# Side-chain replacements in a nanobody against an HtaA domain-containing protein

The starting design is a nanobody modelled against an HtaA domain-containing protein from Arthrobacter. Nobody measured binding here: every structure and outcome is a computed prediction.

Target sequence: MTATETLTRRNTGLVWGLKDSFLAYVAGCPDGTVELSPGTGQLPDGSFYFSPDPGAPPAALQFRGGVRLRAHGGMLDVCLADPRVDEVSGQPVLTAETWKDGVWQRISFADLSWLPAVAGTDDDGGDGTVRTLLAETRLHPEATALFDDTYPAGEVLSPLLVRTPLEDSNS

Starting nanobody: EVQLVESGGGLVQPGGSLTLSCAASGFTISGTDMAWYRQAPGKKRELVAFIFSGGSTAYMDSVKGRFTISRDNAKNSVYLQMNSLRAEDTAVYYCAALGDDLSDTSWGQGTLVTVSS

Here is the predicted structure of the unmutated complex.
Amino acid sequence: MTATETLTRRNTGLVWGLKDSFLAYVAGCPDGTVELSPGTGQLPDGSFYFSPDPGAPPAALQFRGGVRLRAHGGMLDVCLADPRVDEVSGQPVLTAETWKDGVWQRISFADLSWLPAVAGTDDDGGDGTVRTLLAETRLHPEATALFDDTYPAGEVLSPLLVRTPLEDSNS
Amino acid sequence: EVQLVESGGGLVQPGGSLTLSCAASGFTISGTDMAWYRQAPGKKRELVAFIFSGGSTAYMDSVKGRFTISRDNAKNSVYLQMNSLRAEDTAVYYCAALGDDLSDTSWGQGTLVTVSS
């Protein structure tokens, strides 16, 4: 097994910006903050990078890290940690931990719709064995209260990108 | 250093066409996921089209059927063919490369497309 270097180079992971207008709103607040946990980064366009969960299989859609957005003296306090793509009722859903009432709870944040890709017959990944997936995302009903009901269920959120290793047994 | 240089923007009438080009240097686009984004004045940068390292493509609904992303590995370049242009397509268009570090996406300086009668 020679894939151990992938996690340290951040070639794989999840990239998601929640909702651009929400991020801009927090950035414009005098006391607005964005706090990142270990395993998390922020790209120049404001989206967040979450590293693969080292406790999960390499091709799993399970990630580590966290983002906490705060403003208004803590009255706005949105936390998303350790995002994972689950299947709920046959549909892909982004779930993540949030901090509420003194406990961590895993909730559904967004329904995912994978963008259809016209399959190419060319695998031109260099020496890479990674797969990239793109999704449109929409706010899940379970997460509306997290944003103080500012956005309705089904609200369009930022596109989501996942890159994972391909299994090397079939190359 | 990784550099991406967009060109081909300009003024065009509604219903017209433009081809944008993105010349890459400092890395080989072969094996790299590439994308076009756009940013209208006062708005957020948004994904337009994506070309995966394996050659598959994906498009946002607002441009599907009108825009085509392609690449030429021999010229180390990515293209965006834009047809049936509309006023809402007016924006600065950016080329992006998702290389070996997803947290450090590379961007070009952008090329302006104005769709106006």
């Amino acid at each position: 097994m020679t894939a151990t270097e992938t996690l340290t180079r951040r070639n794989t992971g999840l990239v998601w910006g929640l909702k651009d207008s929400f991020l801009a709103y927090v950035a414009g607040c005098p006391d607005g903050t964005v706090e990142l946990s270990p395993g998390t980064g922020q790209l120049p366009d404001g989206s967040f990078y979450f590293s693969p969960d080292p406790g999960a299989p390499p091709a799993a859609l399970q990630f580590r890290g966290g983002v906490r957005l705060r403003a208004h003296g803590g009255m706005l306090d949105v936390c998303l940690a350790d995002p994972r793509v689950d299947e709920v009722s046959g549909q892909p859903v982004l779930t993540a931990e949030t901090w509420k009432d003194g406990v961590w709870q895993r909730i559904s944040f967004a329904d995912l719709s994978w963008l259809p890709a016209v399959a190419g017959t060319d695998d031109d990944g260099g020496d890479g064995t990674v797969r990239t997936l793109l999704a449109e995302t929409r706010l899940h009903p379970e997460a509306t209260a997290l944003f103080d009901d500012t956005y309705p269920a089904g609200e369009v959120l930022s596109p989501l990108l996942v890159r994972t290793p391909l299994e090397d047994s079939n190359s | 250093e990784v550099q991406l240089v967009e060109s081909g923007g300009g003024l065009v009438q509604p219903g017209g066409s433009l081809t944008l080009s993105c010349a890459a240097s400092g890395f080989t686009i072969s094996g790299t996921d590439m994308a076009w984004y756009r940013q209208a004045p006062g708005k957020k940068r948004e994904l337009v089209a994506f070309i995966f390292s394996g050659g598959s493509t994906a498009y946002m609904d607002s441009v599907k059927g009108r825009f085509t992303i392609s690449r030429d590995n021999a010229k180390n370049s990515v293209y965006l063919q834009m047809n049936s242009l509309r006023a809402e397509d007016t924006a600065v268009y950016y080329c992006a490369a998702l290389g070996d570090d997803l947290s450090d996406t590379s961007w070009g300086q952008g090329t302006l497309v104005t769709v106006s009668s």

Residues are numbered sequentially along each chain, not by an antibody scheme. The binder's CDR3 loop lies along target residues Arg10 to Gly13 and reaches Tyr49 and Arg163. Its CDR2 loop and nearby framework cover the target's Leu115, Thr132, Leu134 and Leu161. In CDR1, binder Asp33 forms a salt bridge with target Arg163. Each variant is built on the incumbent, the best design so far, and compared with it.

1. What does D100E, in CDR3, do? Result: It is predicted to impair binding severely. Binder Asp100 shares a backbone-to-backbone hydrogen bond with target Asn11, whereas the variant cannot be placed reliably on the target. Glutamate keeps the charge, so the shorter aspartate may matter for the loop's shape.

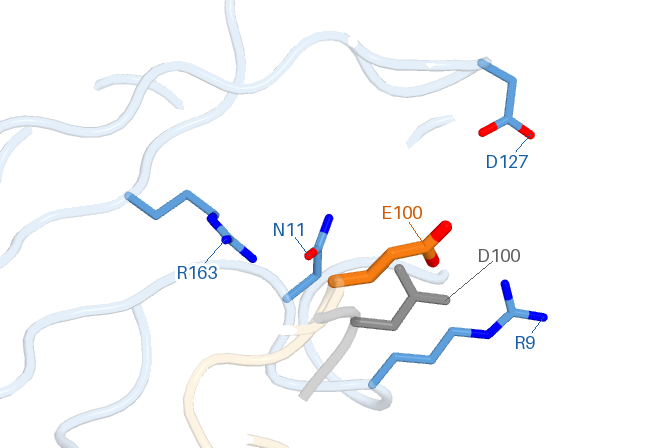
D100E overlaid on the incumbent's pose, with the old side chain gray, the new one orange, and target Arg9, Asn11, Asp127 and Arg163 blue. The close-ups each come from a single predicted structure, whose polar contacts are dashed; the discussion ignores those that don't recur across predictions.

2. How does L102Q, also in CDR3, fare? Result: The calculation strongly disfavors it. Binder Leu102 makes a backbone hydrogen bond with target Arg10 and nestles among Asn11, Thr12, Gly13, Tyr49, Leu161 and Arg163. The variant has no dependable pose, but a polar amide plausibly suits this partly hydrophobic pocket poorly.

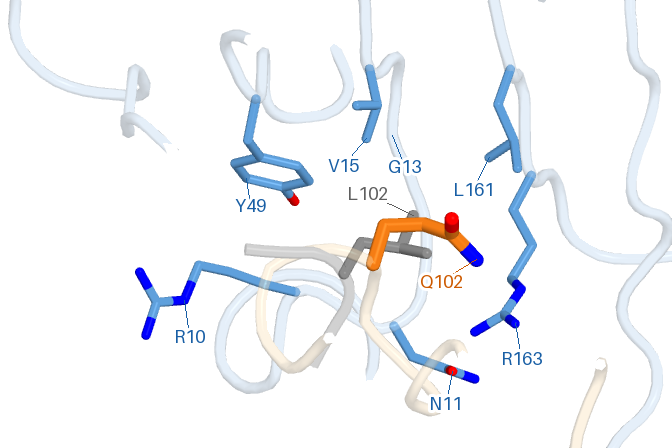
L102Q overlaid on the incumbent's pose, among target Gly13, Val15, Tyr49, Leu161 and Arg163.

3. What follows from S56Q in CDR2? Result: The variant is predicted to bind far worse. Binder Ser56 rests against target Ala117, and with glutamine the binder's placement becomes uncertain. There may be little room for a longer side chain beside this target loop.

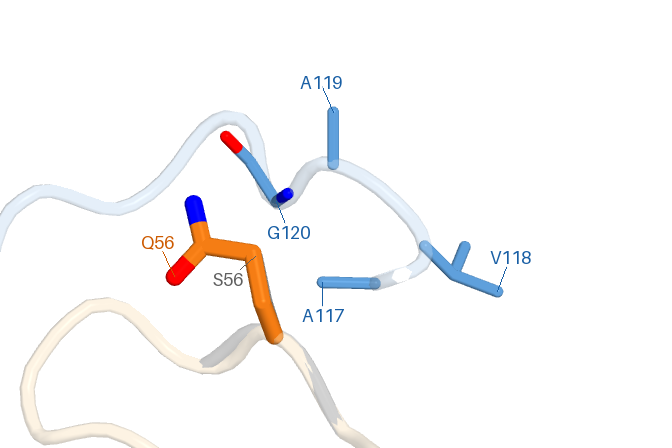
S56Q overlaid on the incumbent's pose, beside target Ala117 to Gly120.

4. What happens with an aromatic replacement, L102Y? Result: It is predicted to impair binding greatly. Binder Leu102 fits between target Gly13, Tyr49 and Leu161, while no trustworthy complex emerges with tyrosine. The rigid, hydroxyl-tipped ring may be too bulky or too polar for that space.

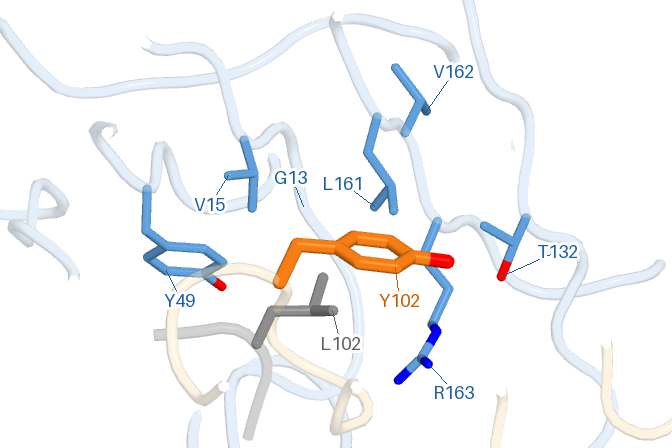
L102Y overlaid on the incumbent's pose, among target Gly13, Val15, Tyr49, Leu161 and Arg163.

5. How does S56W compare? Result: It is heavily disfavored by the calculation. The model cannot settle on a pose, so what replaces the contact between binder Ser56 and target Ala117 is unknown. Glutamine and tryptophan differ chemically but are both larger than serine, which suggests a size limit.

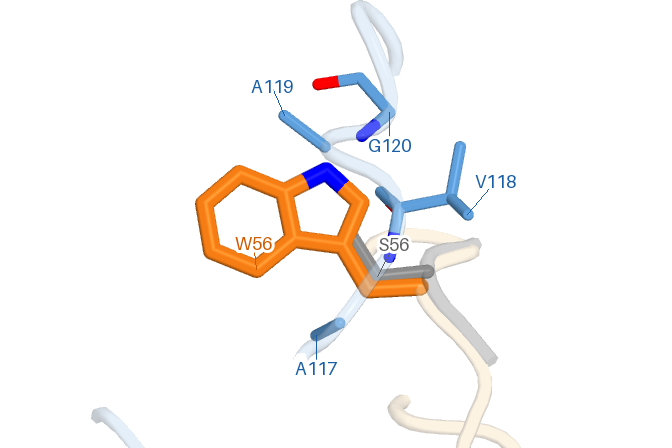
S56W overlaid on the incumbent's pose, beside target Ala117 to Gly120.

6. What is the effect of S103G in CDR3? Result: The variant is predicted to bind worse. Binder Ser103 hydrogen-bonds to target Arg10 and lies against both Arg10 and Tyr49. The glycine variant has no reliable placement; removing the side chain probably sacrifices contact and may loosen the loop.

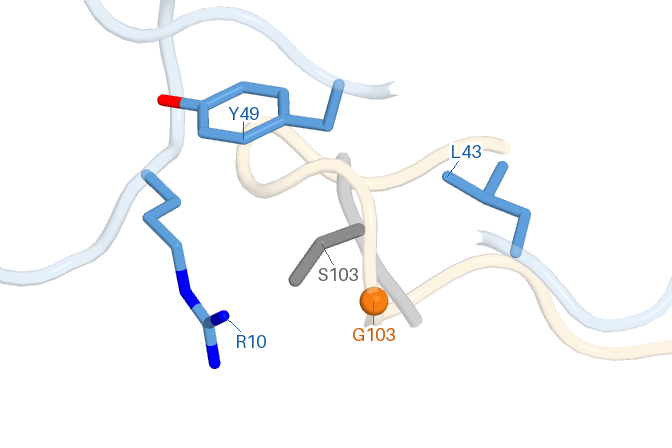
S103G overlaid on the incumbent's pose, near target Arg10, Leu43 and Tyr49.

7. What about S103L at the same position? Result: It is predicted to improve binding and is carried forward. Binder Leu103 gives up serine's hydrogen bond but still touches target Arg10 and Tyr49, and now reaches Gly41, Gln42 and Leu43. Broader nonpolar contact apparently outweighs the lost bond.

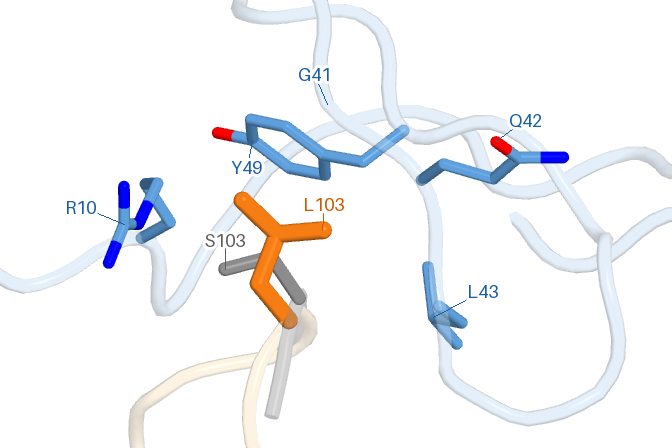
S103L with target Arg10, Gly41, Gln42, Leu43 and Tyr49.

8. What does I29V, in CDR1, do? Result: The calculation favors it, and it joins S103L in the incumbent. Neither Ile29 nor Val29 of the binder makes lasting contact with the target, so the contacts do not explain the gain. An indirect effect on CDR1's shape is possible.

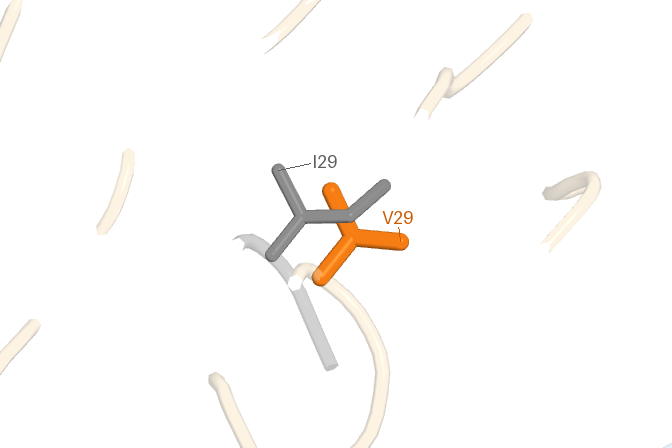
I29V, with no target residue near enough to be drawn.

9. How does D101S, in CDR3, fare? Result: The variant is predicted to bind much worse. Binder Asp101 lies against target Arg10 and forms a salt bridge with it, whereas serine only grazes Arg10 and Asn11. Backbone hydrogen bonds from binder Leu98 to target Arg163 and from binder Asp100 to target Asn11 also disappear, and binder Leu103 leaves target Gln42. The salt bridge seems to anchor the wider loop.

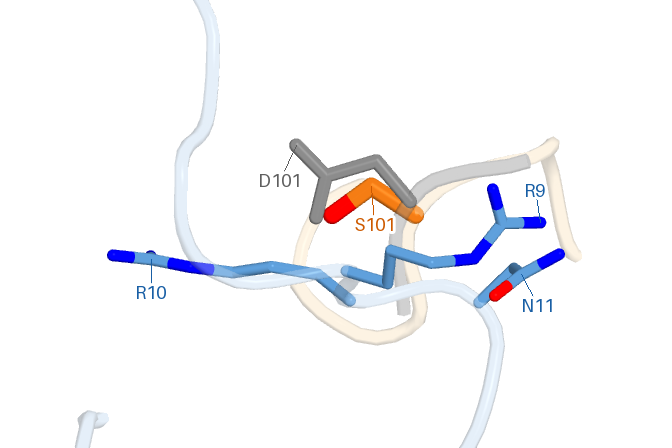
D101S with target Arg9, Arg10 and Asn11.

10. What follows from L102W? Result: It is strongly disfavored by the calculation. In the incumbent, binder Leu102 touches target Asn11, Thr12, Gly13, Val15, Tyr49 and Arg163. Tryptophan adds target Leu14, Leu161 and Val162, but loses Asn11, Thr12 and the backbone bond to Arg10. Binder Phe52 and Ala58 also part from target Leu134 and Leu115, respectively, suggesting that the large ring fits only by shifting the binder.

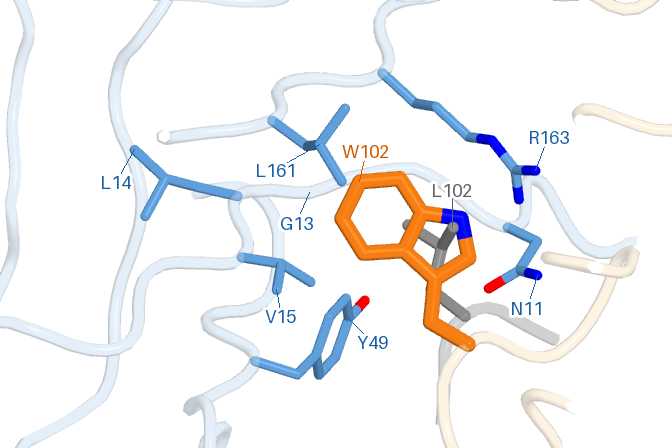
L102W among target Gly13, Leu14, Val15, Tyr49, Leu161 and Arg163.

11. What happens with D101E? Result: It is predicted to impair binding sharply. Binder Glu101 keeps the negative charge yet loses the salt bridge, merely brushing target Thr8, Arg9 and Arg10. Taken with the serine variant, this implies that both aspartate's charge and its length matter.

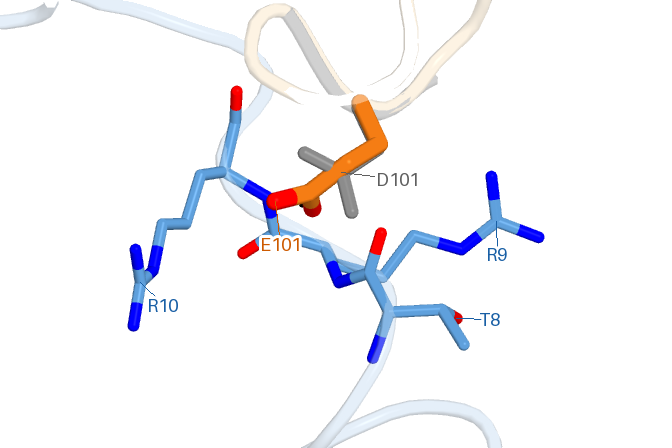
D101E with target Thr8, Arg9 and Arg10.

12. How does A58W, in CDR2, compare? Result: The variant is predicted to bind far worse. Binder Ala58 touches target Leu115, and tryptophan extends to Leu134 and Pro159, while binder Leu98 gains contact with target Leu161. However, hydrogen bonds from binder Thr57 to target Val118 and from binder Ser30 to target Asp124 break. Binder Met60 leaves target Glu136, and binder Glu46 nears the like-charged target Asp20. The added bulk probably pushes the interface out of alignment.

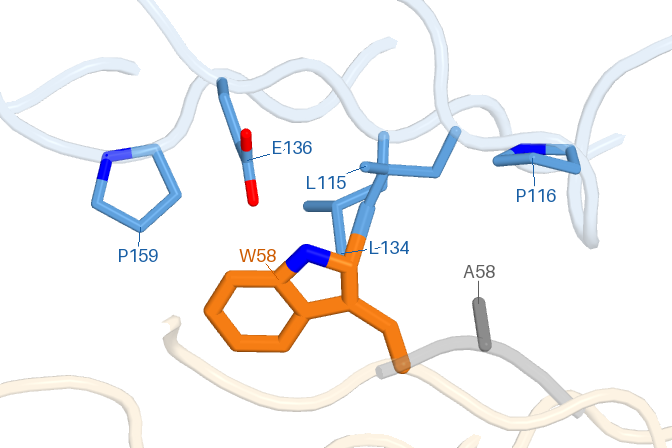
A58W with target Leu115, Pro116, Leu134, Glu136 and Pro159.

13. What is the effect of S30I in CDR1? Result: Predicted binding is about the same, and the incumbent stays. Binder Ser30's hydrogen bond to target Asp124 gives way to contact between isoleucine and target Gly125. Either that bond contributes little or the new contact offsets its loss.

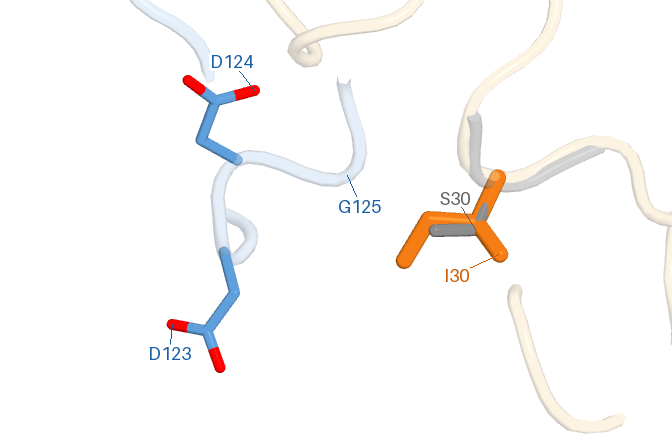
S30I with target Asp123, Asp124 and Gly125.

14. What about its neighbor, G31K? Result: The calculation shows no clear preference, so the replacement is not kept. Binder Gly31 has no persistent target contact, and lysine only skims target Gly126 and Asp127, forming no salt bridge. Elsewhere, binder Asp61 stops resting against target Glu136. Position 31 appears peripheral.

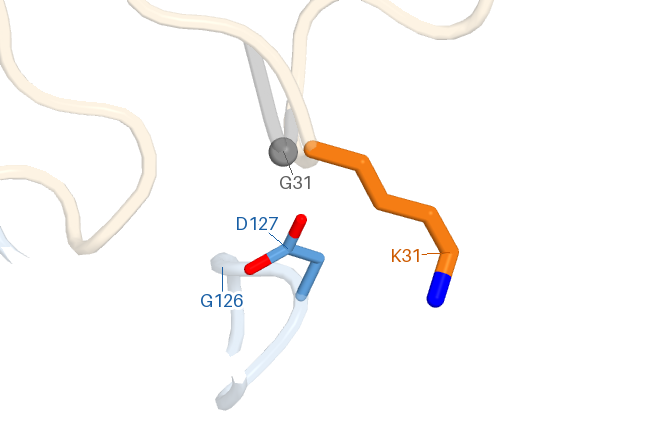
G31K with target Gly126 and Asp127.

15. What does T105I, in CDR3, do? Result: The variant is predicted to bind better and becomes the incumbent. Binder Thr105 scarcely reaches target Leu43, whereas isoleucine settles against it, and binder Leu102 regains contact with target Leu161. A wholly nonpolar side chain likely makes a better partner for Leu43, which binder Leu103 also touches.

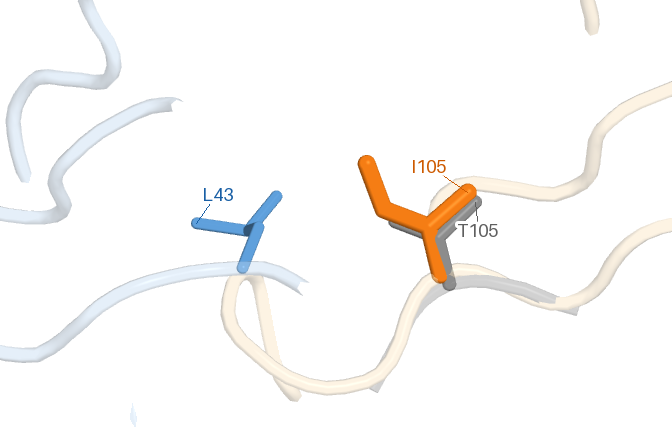
T105I with target Leu43.

The best design overall carries I29V, S103L and T105I. It is predicted to bind far better than the start, and its interface is modelled with confidence.

Final nanobody: EVQLVESGGGLVQPGGSLTLSCAASGFTVSGTDMAWYRQAPGKKRELVAFIFSGGSTAYMDSVKGRFTISRDNAKNSVYLQMNSLRAEDTAVYYCAALGDDLLDISWGQGTLVTVSS

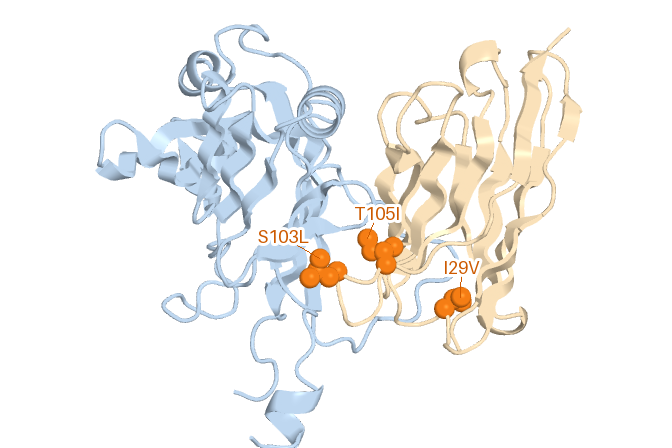
The final complex, with the target pale blue, the binder pale orange, and the I29V, S103L and T105I side chains as orange spheres.

For this target, the predictions favor a CDR3 that combines precise polar contacts with aliphatic packing. That means aspartate at binder position 100, beside target Asn11, and at 101, paired with target Arg10. It also means leucine at 102, in the pocket by target Tyr49 and Leu161, with leucine at 103 and isoleucine at 105 covering target Leu43. Valine is favored at binder position 29, though no contact accounts for it.

The modelled interface also rests on binder Asp33 pairing with target Arg163, on binder Thr57's backbone bond to target Val118, and on binder Leu47, Phe50 and Phe52 gathering around target Leu134, although none of these was varied. Binder positions 30 and 31 tolerate the replacements tried, without gain. The predictions disfavor enlarging binder Ser56 or Ala58, lengthening Asp100 or Asp101, removing the charge at 101, placing polar or aromatic side chains at 102, and using glycine at 103.